# Reading a binder's interface on a uracil-DNA glycosylase

## The target and its site

What is the target? It is a uracil-DNA glycosylase from Bacillaceae, a member of an enzyme family that removes uracil from DNA; the sequence shown may be one domain of it.

Target sequence: MISNKYQVCATCIHFQSTRTDQRMTYRCKRLGFETKPDYSFDCWTPTDTVIKLMKKRGDLPNDERT

What is the binder? It is an antibody Fv, with a heavy chain (HC) and a light chain (LC), each numbered sequentially along the sequence shown.

Starting design: VH: QVQLVQSGAEVKKPGSSVKVSCKASGGSISNHLVSWVRQAPGQGLEWMGWILMVIGMTNYAQKFQGRVIITADESSNTAYMELNSLKSEDTAVYYCAKTHSERHRDRPPDLASYLDIWGQGTMVTVSS VL: DIVLTQTPLSLPVSLGDQASISCRSSQSALKSYGKNSIHWYLQKPGQSPKLLIYKVSNRFSGVPDRFSGSGSGTDFTLKISRVEAEDLGVYFCSQDDPSDRHTFGAGTKLELK

The predicted pose of the binder on its target:
């Protein structure tokens, strides 16, 4: 499996942060459970902002889809 | 093995700012949280905040909110901690430390957070 | 806010002794896979802290088996079965929270009699 340095929950379209009583909690809206910004799951889908960042840095893998 | 190497000791006057660097070698830390923890002379450890290196997302301890700025230069694998409006009580050794992160497939994750790799520390002395 | 109370603050020993260090948390450490768990760090003289025990009882890589952690609820213990000279230093317990924030105990100094 090729390691993708962007593949964390904080860069995923399903990442949800919630402030409750001075605490931040994080959830994966797709998988339905609590997570952390730097955790990683195979179902990862980057946000558009992250895709632009990947392009700006030259970090997109082989660009065969486009 | 990942190693965290910090910038050298600094002597500062009250009211000034300090910026400490923390460079990772032996592996990328782009997909990890890096925390900053300080220790005043003869005192315990005090967590200041973390940064997610790849996108610069941060979380600060309430005590330091408004005075600390944690940043990252992802291309150089380096995190920075800037502390403003320094006072004598900010005299401390400042450490960076990497948070252990887990890779999961399809199960609820282990949510434990602990600091598995520490930098060597940077002494910051604030004196008039 | 979490408060961690370590006892004793100073623990004089002879080499070969068993040592026991207590950490009490103002908030229950959860066994539900790492939520608000307890971790132990050692800071040897002149060095940065190093991880010893994570999630109550798991030894970090390279940590000798003479170190063991135990506990539940609010009460946690680090034991050293036979103290060696390289074990001297200050031991900190720590508790994390769901935001990846960290709280540390005041430390227990393990020192020779």
């Amino acid at each position: 499996m090729i390691s993708n340095k962007y593949q964390v929950c904080a860069t995923c379209i399903h990442f949800q942060s919630t402030r409750t009583d001075q605490r931040m909690t994080y959830r994966c809206k797709r998988l339905g459970f609590e997570t952390k910004p730097d955790y990683s799951f195979d179902c990862w889908t980057p946000t558009d902002t992250v895709i632009k960042l990947m392009k700006k840095r030259g970090d997109l893998p082989n660009d065969e889809r486009t | 093995q990942v190693q965290l190497v910090q910038s050298g000791a600094e002597v500062k006057k009250p009211g000034s700012s300090v910026k400490v660097s923390c460079k990772a070698s032996g592996g990328s830390i782009s997909n990890h949280l890096v925390s900053w923890v300080r220790q005043a002379p003869g005192q315990g450890l005090e967590w200041m905040g973390w940064i997610l290196m790849v996108i610069g997302m941060t979380n600060y301890a309430q005590k330091f909110q408004g005075r600390v700025i944690i940043t990252a230069d992802e291309s150089s694998n380096t995190a920075y901690m800037e502390l403003n409006s320094l006072k004598s009580e900010d005299t401390a050794v400042y450490y960076c430390a990497k948070t252990h992160s887990e890779r999961h497939r399809d199960r609820p994750p282990d949510l434990a957070s602990y600091l598995d790799i520490w930098g060597q520390g940077t002494m910051v002395t604030v004196s008039s | 806010d979490i408060v961690l109370t370590q006892t004793p603050l100073s623990l004089p020993v002879s080499l070969g002794d068993q040592a026991s260090i207590s950490c009490r948390s103002s908030q229950s450490a959860l066994k539900s896979y790492g939520k608000n768990s307890i971790h132990w760090y050692l800071q040897k003289p002149g060095q940065s802290p190093k991880l010893l025990i994570y999630k109550v009882s798991n030894r970090f890589s390279g940590v000798p088996d003479r170190f063991s952690g135990s506990g539940s609820g609010t009460d946690f213990t680090l034991k050293i079965s036979r103290v060696e000279a390289e074990d001297l230093g200050v031991y900190f317990c720590s508790q994390d929270d769901p935001s990846d924030r960290h709280t540390f105990g005041a430390g227990t100094k393990l020192e020779l009699k």

What does the site offer? Its helices present K5, Y6, T11 and R57. Its strands carry R23, M24 and F33, and its loops carry K36, P37, D38, Y39, S40, F41 and D42. Positive charges, acids and aromatic rings therefore sit close together. HC covers the helices and much of the loop region, while LC lies near M24 and K36.

How far can the answers be trusted? The structures and the binding outcomes are all computed, and no laboratory affinity measurement supports them.

## CDR-H1, CDR-H2 and CDR-L1 around P37, D38 and K36

Would HC L33Q leave the binder binding the target any differently from the starting design? L33, in CDR-H1, packs against the target's D38. Yes, more strongly, by prediction, and the mutant becomes the best design so far. Q33 still packs on D38, and LC Y33 gains an H-bond to K36, although HC I55 and E74 lose packing on T11 and K5. A polar amide probably suits an acid better than a greasy leucine does.

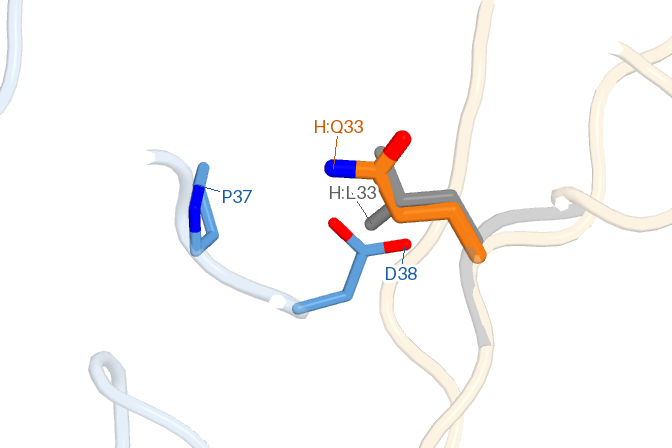
Close-up of HC L33Q, with the old side chain in gray, the new one in orange and the target's P37 and D38 in blue. Here and below, any dashes link polar atoms that lie close in one sampled model; the text goes by what most predictions agree on, which may be fewer bonds.

Real talk, is HC L52T + HC E102N bad news for binding? L52, in CDR-H2, packs on the target's P37, while E102, in CDR-H3, only grazes S40. Yes, predicted binding suffers badly, and the best design so far stays as it was. The model cannot place either new side chain with confidence. Threonine is smaller and more polar than leucine, so weaker cover over P37 may contribute, but the pair cannot be separated.

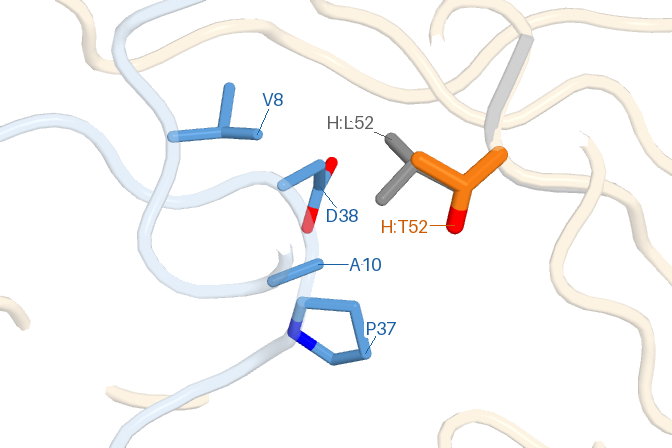
Close-up of HC L52T, with the target's V8, A10, P37 and D38.

I was wondering whether you might tell me if LC Y33D makes this a weaker binder of the target. Y33, in CDR-L1, packs on the target's K36 and H-bonds to it. Yes, a much weaker binder, by prediction, so the mutation is dropped. D33 keeps no lasting contact with the target. HC H104 also loses its backbone H-bond with S40 and its packing on F41, despite new contacts elsewhere. Aspartate has the right charge for a lysine, but it is probably too short to replace tyrosine here.

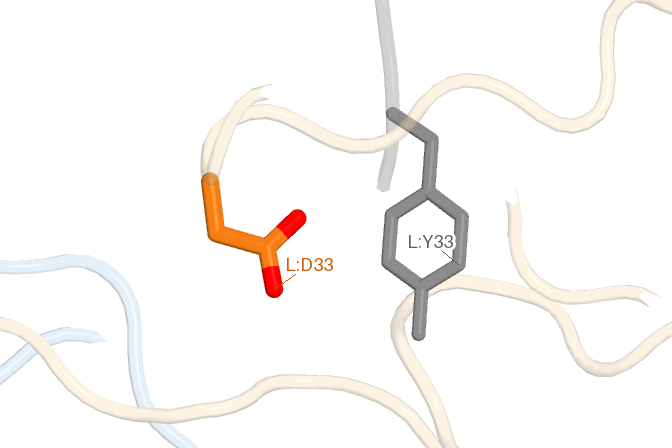
Close-up of LC Y33D, with the old binder laid onto the new pose and no target residue close enough to be drawn.

## CDR-H2 on the helices, CDR-L3 on the strand

If it isn't too much trouble, could you let me know whether HC I55P is likely to hurt the interaction with the target? I55, in CDR-H2, packs on the target's A10. Yes, it likely hurts it, and the best design so far is unchanged. P55 still packs on A10, but neighboring V54 loses its backbone H-bond to R57 and E74 loses its packing there. Proline's stiff ring may disturb the loop, outweighing the new contacts that V54 makes with L53 and LC S99 with M24.

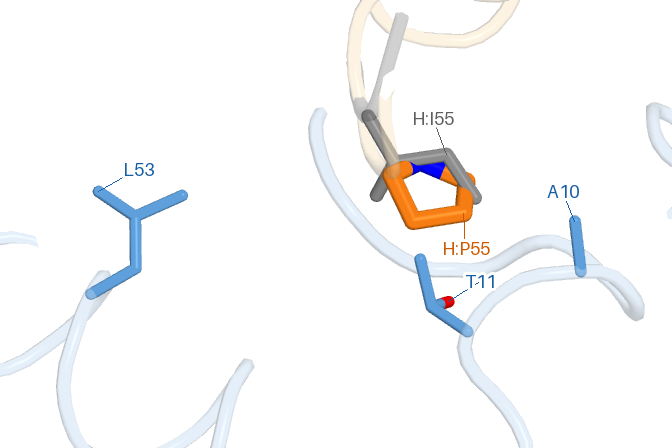
Close-up of HC I55P, with the target's A10, T11 and L53.

Is the LC P98S mutant a stronger binder than the best design so far? P98, in CDR-L3, skims several target residues, among them R23, M24 and K36, without settling firmly on any. Yes, stronger, by prediction, and the mutation is carried forward. The side chain of S98 H-bonds to the backbone of M24, and HC D110 gains a backbone H-bond to Y39. Serine's hydroxyl probably helps because proline's side chain cannot form such a bond.

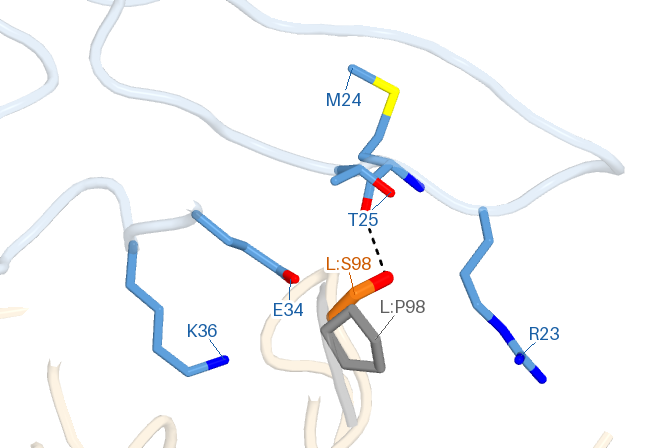
Close-up of LC P98S, with the target's R23, M24, T25, E34 and K36.

## CDR-H3 among the aromatics, and both chains beside D38

Would HC P109I leave the binder binding the target any differently from the best design so far? P109, in CDR-H3, packs among the target's F33, Y39 and F41. Yes, far more weakly, by prediction, and P109 stays. I109 makes no steady contact. Its neighbor P108 picks up Y39 and F41, but D106 loses its packing on L31. Isoleucine is just as greasy, so proline's compact ring probably matters as well as its hydrophobicity.

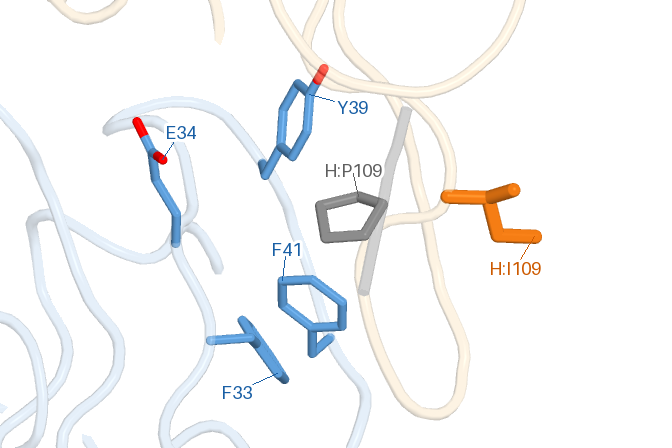
Close-up of HC P109I, with the target's F33, E34, Y39 and F41.

Real talk, is HC Q33P + HC V54I bad news for binding? Q33 packs on the target's D38; V54, in CDR-H2, packs on Y6 and makes a backbone H-bond to R57. Yes, predicted binding suffers badly, and neither mutation is kept. P33 still packs on D38 and I54 reaches both K5 and Y6, but the H-bond to R57 disappears, as does that of HC T99 to D38. Proline also lacks glutamine's polar group, though the pair leaves the blame unassigned.

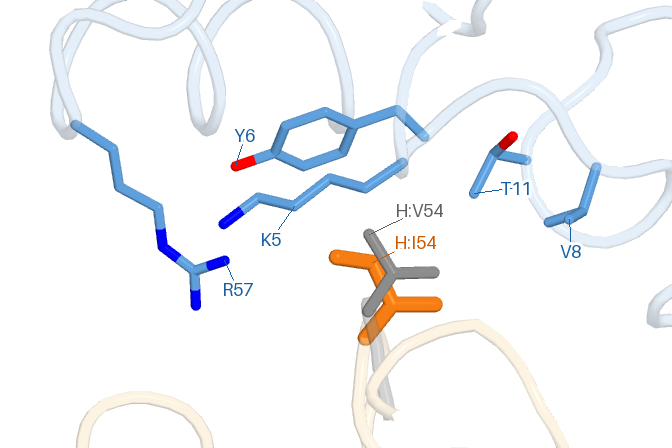
Close-up of HC V54I in the mutant that also carries HC Q33P, with the target's K5, Y6, V8, T11 and R57.

I was wondering whether you might tell me if HC V54I + LC D100S makes this a weaker binder of the target. V54 packs on Y6 and makes a backbone H-bond to R57. D100, in CDR-L3, forms a salt bridge with K36 but also sits near the like-charged D38. Not weaker; stronger, in fact, by prediction, and this mutant becomes the best design so far. I54 packs on K5 and Y6 and keeps the H-bond to R57. S100 H-bonds to K36, and LC D97 gains a salt bridge with R23. Relief from repulsion at D38 may help, but the two mutations share the credit.

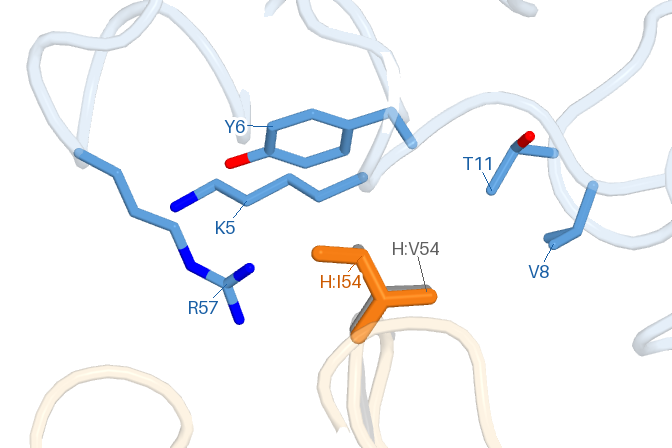
Close-up of HC V54I in the mutant that also carries LC D100S, with the target's K5, Y6, V8, T11 and R57.

## The tip of CDR-H3 and the acid and serines of CDR-L3

If it isn't too much trouble, could you let me know whether HC Q33P + HC H104M is likely to hurt the interaction with the target? Q33 packs on D38; H104, in CDR-H3, packs on Y39 and F41 and shares a backbone H-bond with S40. Yes, it likely hurts it, so both old residues remain. P33 and M104 keep those contacts. Elsewhere, however, HC R103 loses its salt bridge with D42, a plausible cost that cannot be pinned on either mutation.

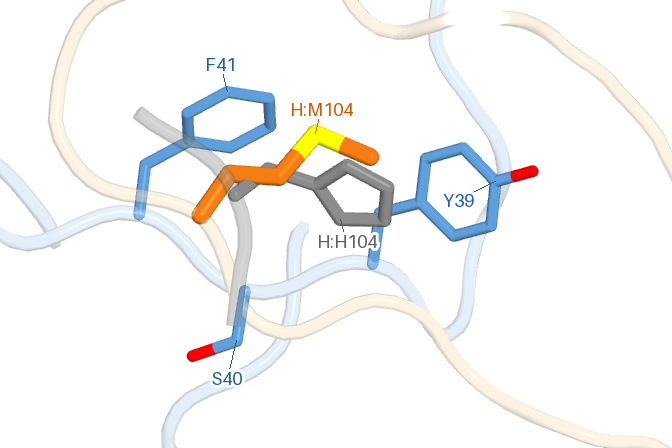
Close-up of HC H104M in the mutant that also carries HC Q33P, with the target's Y39, S40 and F41.

Is the LC S99Y mutant a stronger binder than the best design so far? S99, in CDR-L3, H-bonds to the backbone of the target's M24 through both its side chain and its own backbone. No, weaker, by prediction, and S99 stays. Y99 packs on M24, T25 and Y26 but loses both H-bonds, and LC D97 loses its salt bridge with R23. The bulky ring probably gains surface at the expense of a close polar fit.

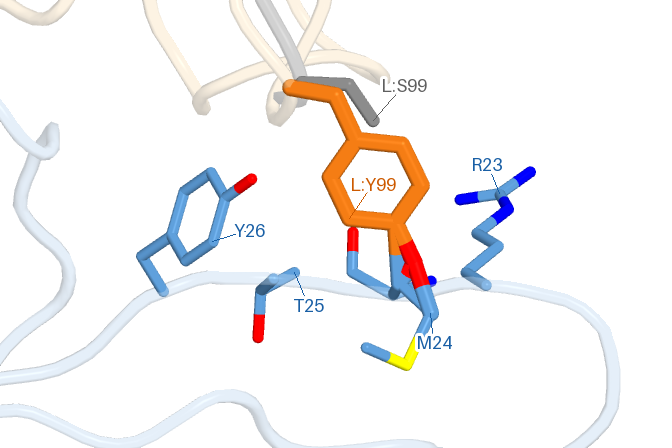
Close-up of LC S99Y, with the target's R23, M24, T25 and Y26.

Would HC H104S leave the binder binding the target any differently from the best design so far? H104 packs on Y39 and F41, with its backbone bonded to that of S40. Yes, far more weakly, by prediction, and the histidine is retained. S104 keeps the backbone H-bond and F41 but loses Y39, while R103 loses its salt bridge with D42. A small serine probably offers these aromatic residues too little surface.

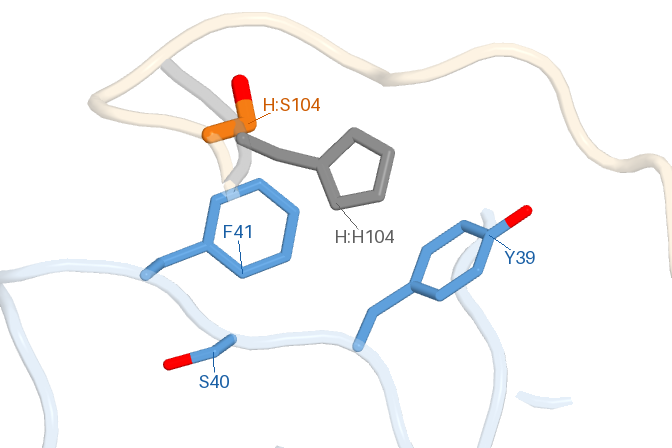
Close-up of HC H104S, with the target's Y39, S40 and F41.

Real talk, is LC D97G bad news for binding? D97, in CDR-L3, forms a salt bridge with the target's R23 and a backbone H-bond to K36. Yes, predicted binding suffers badly, and D97 stays. G97 keeps only the backbone H-bond. LC Y33 also lets go of K36, and S99 loses its backbone H-bond with M24. Glycine has no charge to offer R23, which likely accounts for part of the loss.

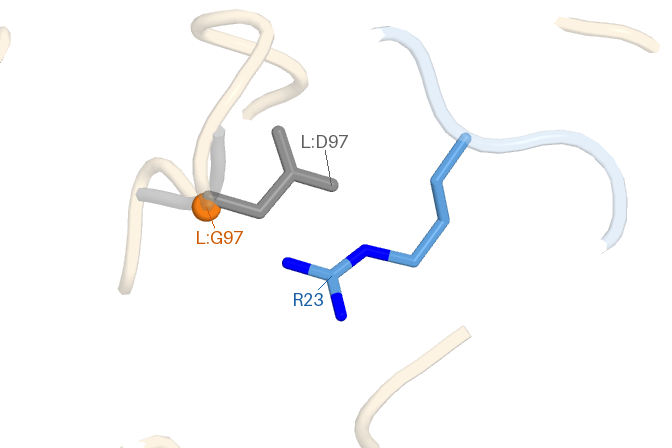
Close-up of LC D97G, with the target's R23.

## CDR-H3 from end to end, and CDR-H2 on T11

I was wondering whether you might tell me if HC P109M makes this a weaker binder of the target. P109 packs on F33, Y39 and F41. Yes, a much weaker binder, by prediction, and the proline is kept. M109 holds no steady contact, D106 loses its packing on L31, and LC Y33 loses its H-bond to K36. Methionine is hydrophobic but long and flexible, so it probably cannot replace the compact ring.

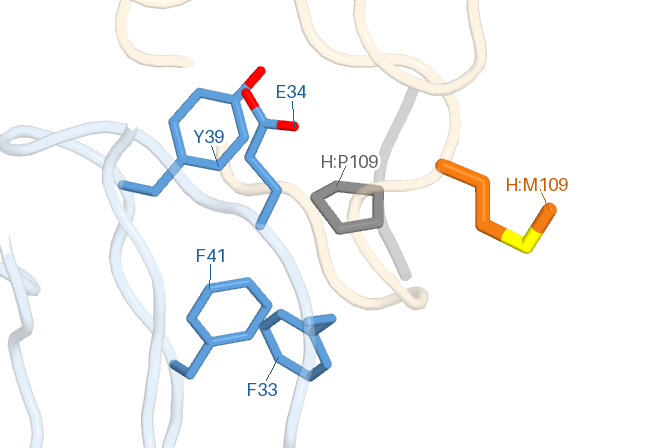
Close-up of HC P109M, with the target's F33, E34, Y39 and F41.

If it isn't too much trouble, could you let me know whether HC H104L is likely to hurt the interaction with the target? H104 packs on Y39 and F41 and shares a backbone H-bond with S40. Yes, it likely hurts it, and H104 stays. L104 keeps all of these contacts, so they don't explain the result. Losing histidine's aromatic, polar ring beside Y39 and F41 is one possible reason.

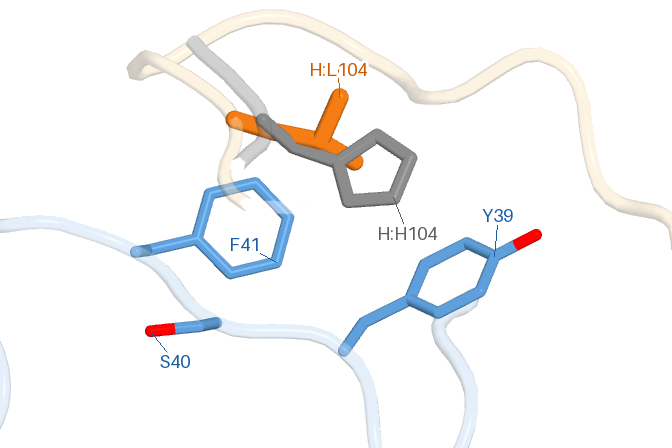
Close-up of HC H104L, with the target's Y39, S40 and F41.

Is the HC T99S mutant a stronger binder than the best design so far? T99, in CDR-H3, H-bonds to the target's D38. No, weaker, by prediction, so T99 stays. S99 has a hydroxyl too, yet it comes only marginally near D38. HC Q33 gains a backbone H-bond to D38, but LC Y33 loses its contacts with K36. The missing H-bond from position 99 is a likely part of the cost.

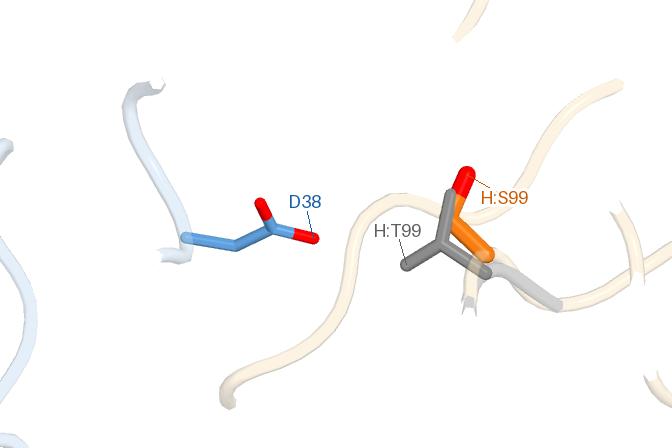
Close-up of HC T99S, with the target's D38.

Would HC I55Y leave the binder binding the target any differently from the best design so far? I55 packs on the target's T11. Yes, far more weakly, by prediction, and the isoleucine remains. Y55 packs on T11 and V50, and E74 gains packing on K5, while LC Y33 loses its packing on K36. These contacts don't explain so large a drop; the tyrosine may simply be too bulky.

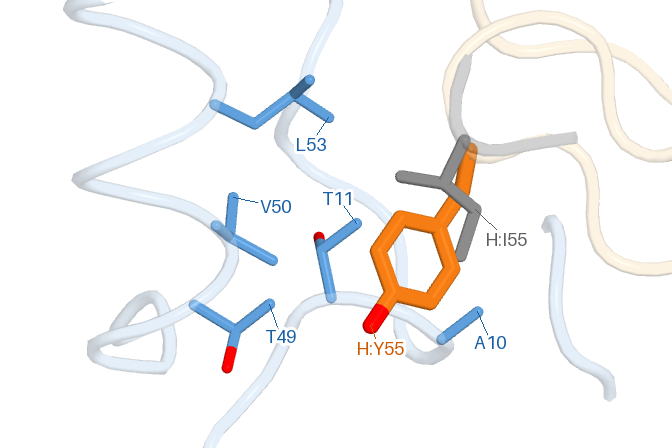
Close-up of HC I55Y, with the target's A10, T11, T49, V50 and L53.

Real talk, is HC A112N bad news for binding? A112, in CDR-H3, makes a backbone H-bond to the target's Y39. No, it's neutral news: predicted binding is about the same, and the best design so far stands. N112 keeps that H-bond, which probably explains the tolerance, since the side chain isn't needed for it. LC R101 gains an H-bond to the backbone of Q22, while LC Y33 and D97 lose their contacts with K36 and R23.

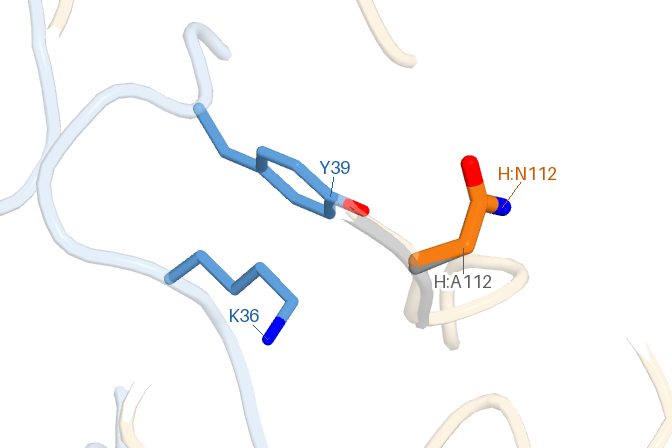
Close-up of HC A112N, with the target's K36 and Y39.

## What this target wants from a binder

Which design finishes best? It is the one carrying HC L33Q, HC V54I, LC P98S and LC D100S, and it is predicted to bind far more strongly than the starting design.

Final design: VH: QVQLVQSGAEVKKPGSSVKVSCKASGGSISNHQVSWVRQAPGQGLEWMGWILMIIGMTNYAQKFQGRVIITADESSNTAYMELNSLKSEDTAVYYCAKTHSERHRDRPPDLASYLDIWGQGTMVTVSS VL: DIVLTQTPLSLPVSLGDQASISCRSSQSALKSYGKNSIHWYLQKPGQSPKLLIYKVSNRFSGVPDRFSGSGSGTDFTLKISRVEAEDLGVYFCSQDDSSSRHTFGAGTKLELK

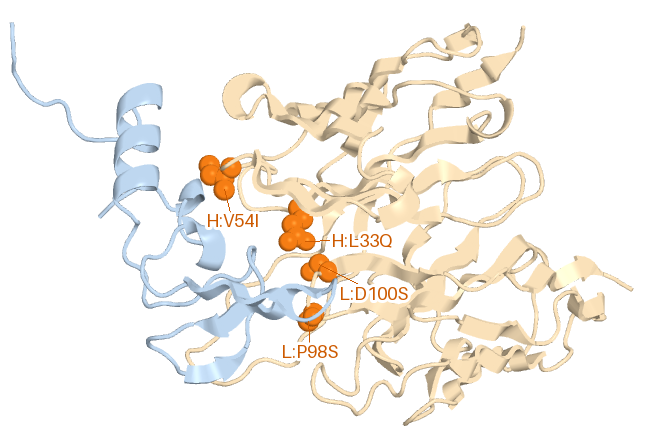
The whole final complex, with the target in pale blue, the binder in pale orange and the side chains that differ from the start as orange spheres.

Which positions carry the interface, and what does each need? Among F33, Y39 and F41, the predictions favor proline at HC 109 and histidine at HC 104; other greasy side chains fare worse at 109, and serine fares especially badly at 104. Beside D38, they favor polar Q33 over leucine and T99 over serine. Proline at 33 appears only in losing pairs, so its own effect is uncertain.

On the helices, I55 is preferred to proline or tyrosine. I54 belongs to one winning pair and one losing pair, so its value depends on company or remains unproven. L52 over P37 looks worth keeping, though its only test was shared with E102N.

On the light chain, the predictions favor small serines at 98 and 99 near M24's backbone, an acid at 97 facing R23, and tyrosine at 33 near K36. Serine at 100 is promising, but its benefit isn't separated from that of I54.

What should be avoided? Mainly bulk where a small polar residue fits, lost charge opposite R23, and the assumption that any hydrophobic residue can fill an aromatic pocket. Contact counting needs caution too: A112N loses contacts at K36 and R23 without a predicted penalty, while H104L keeps its own and still does worse.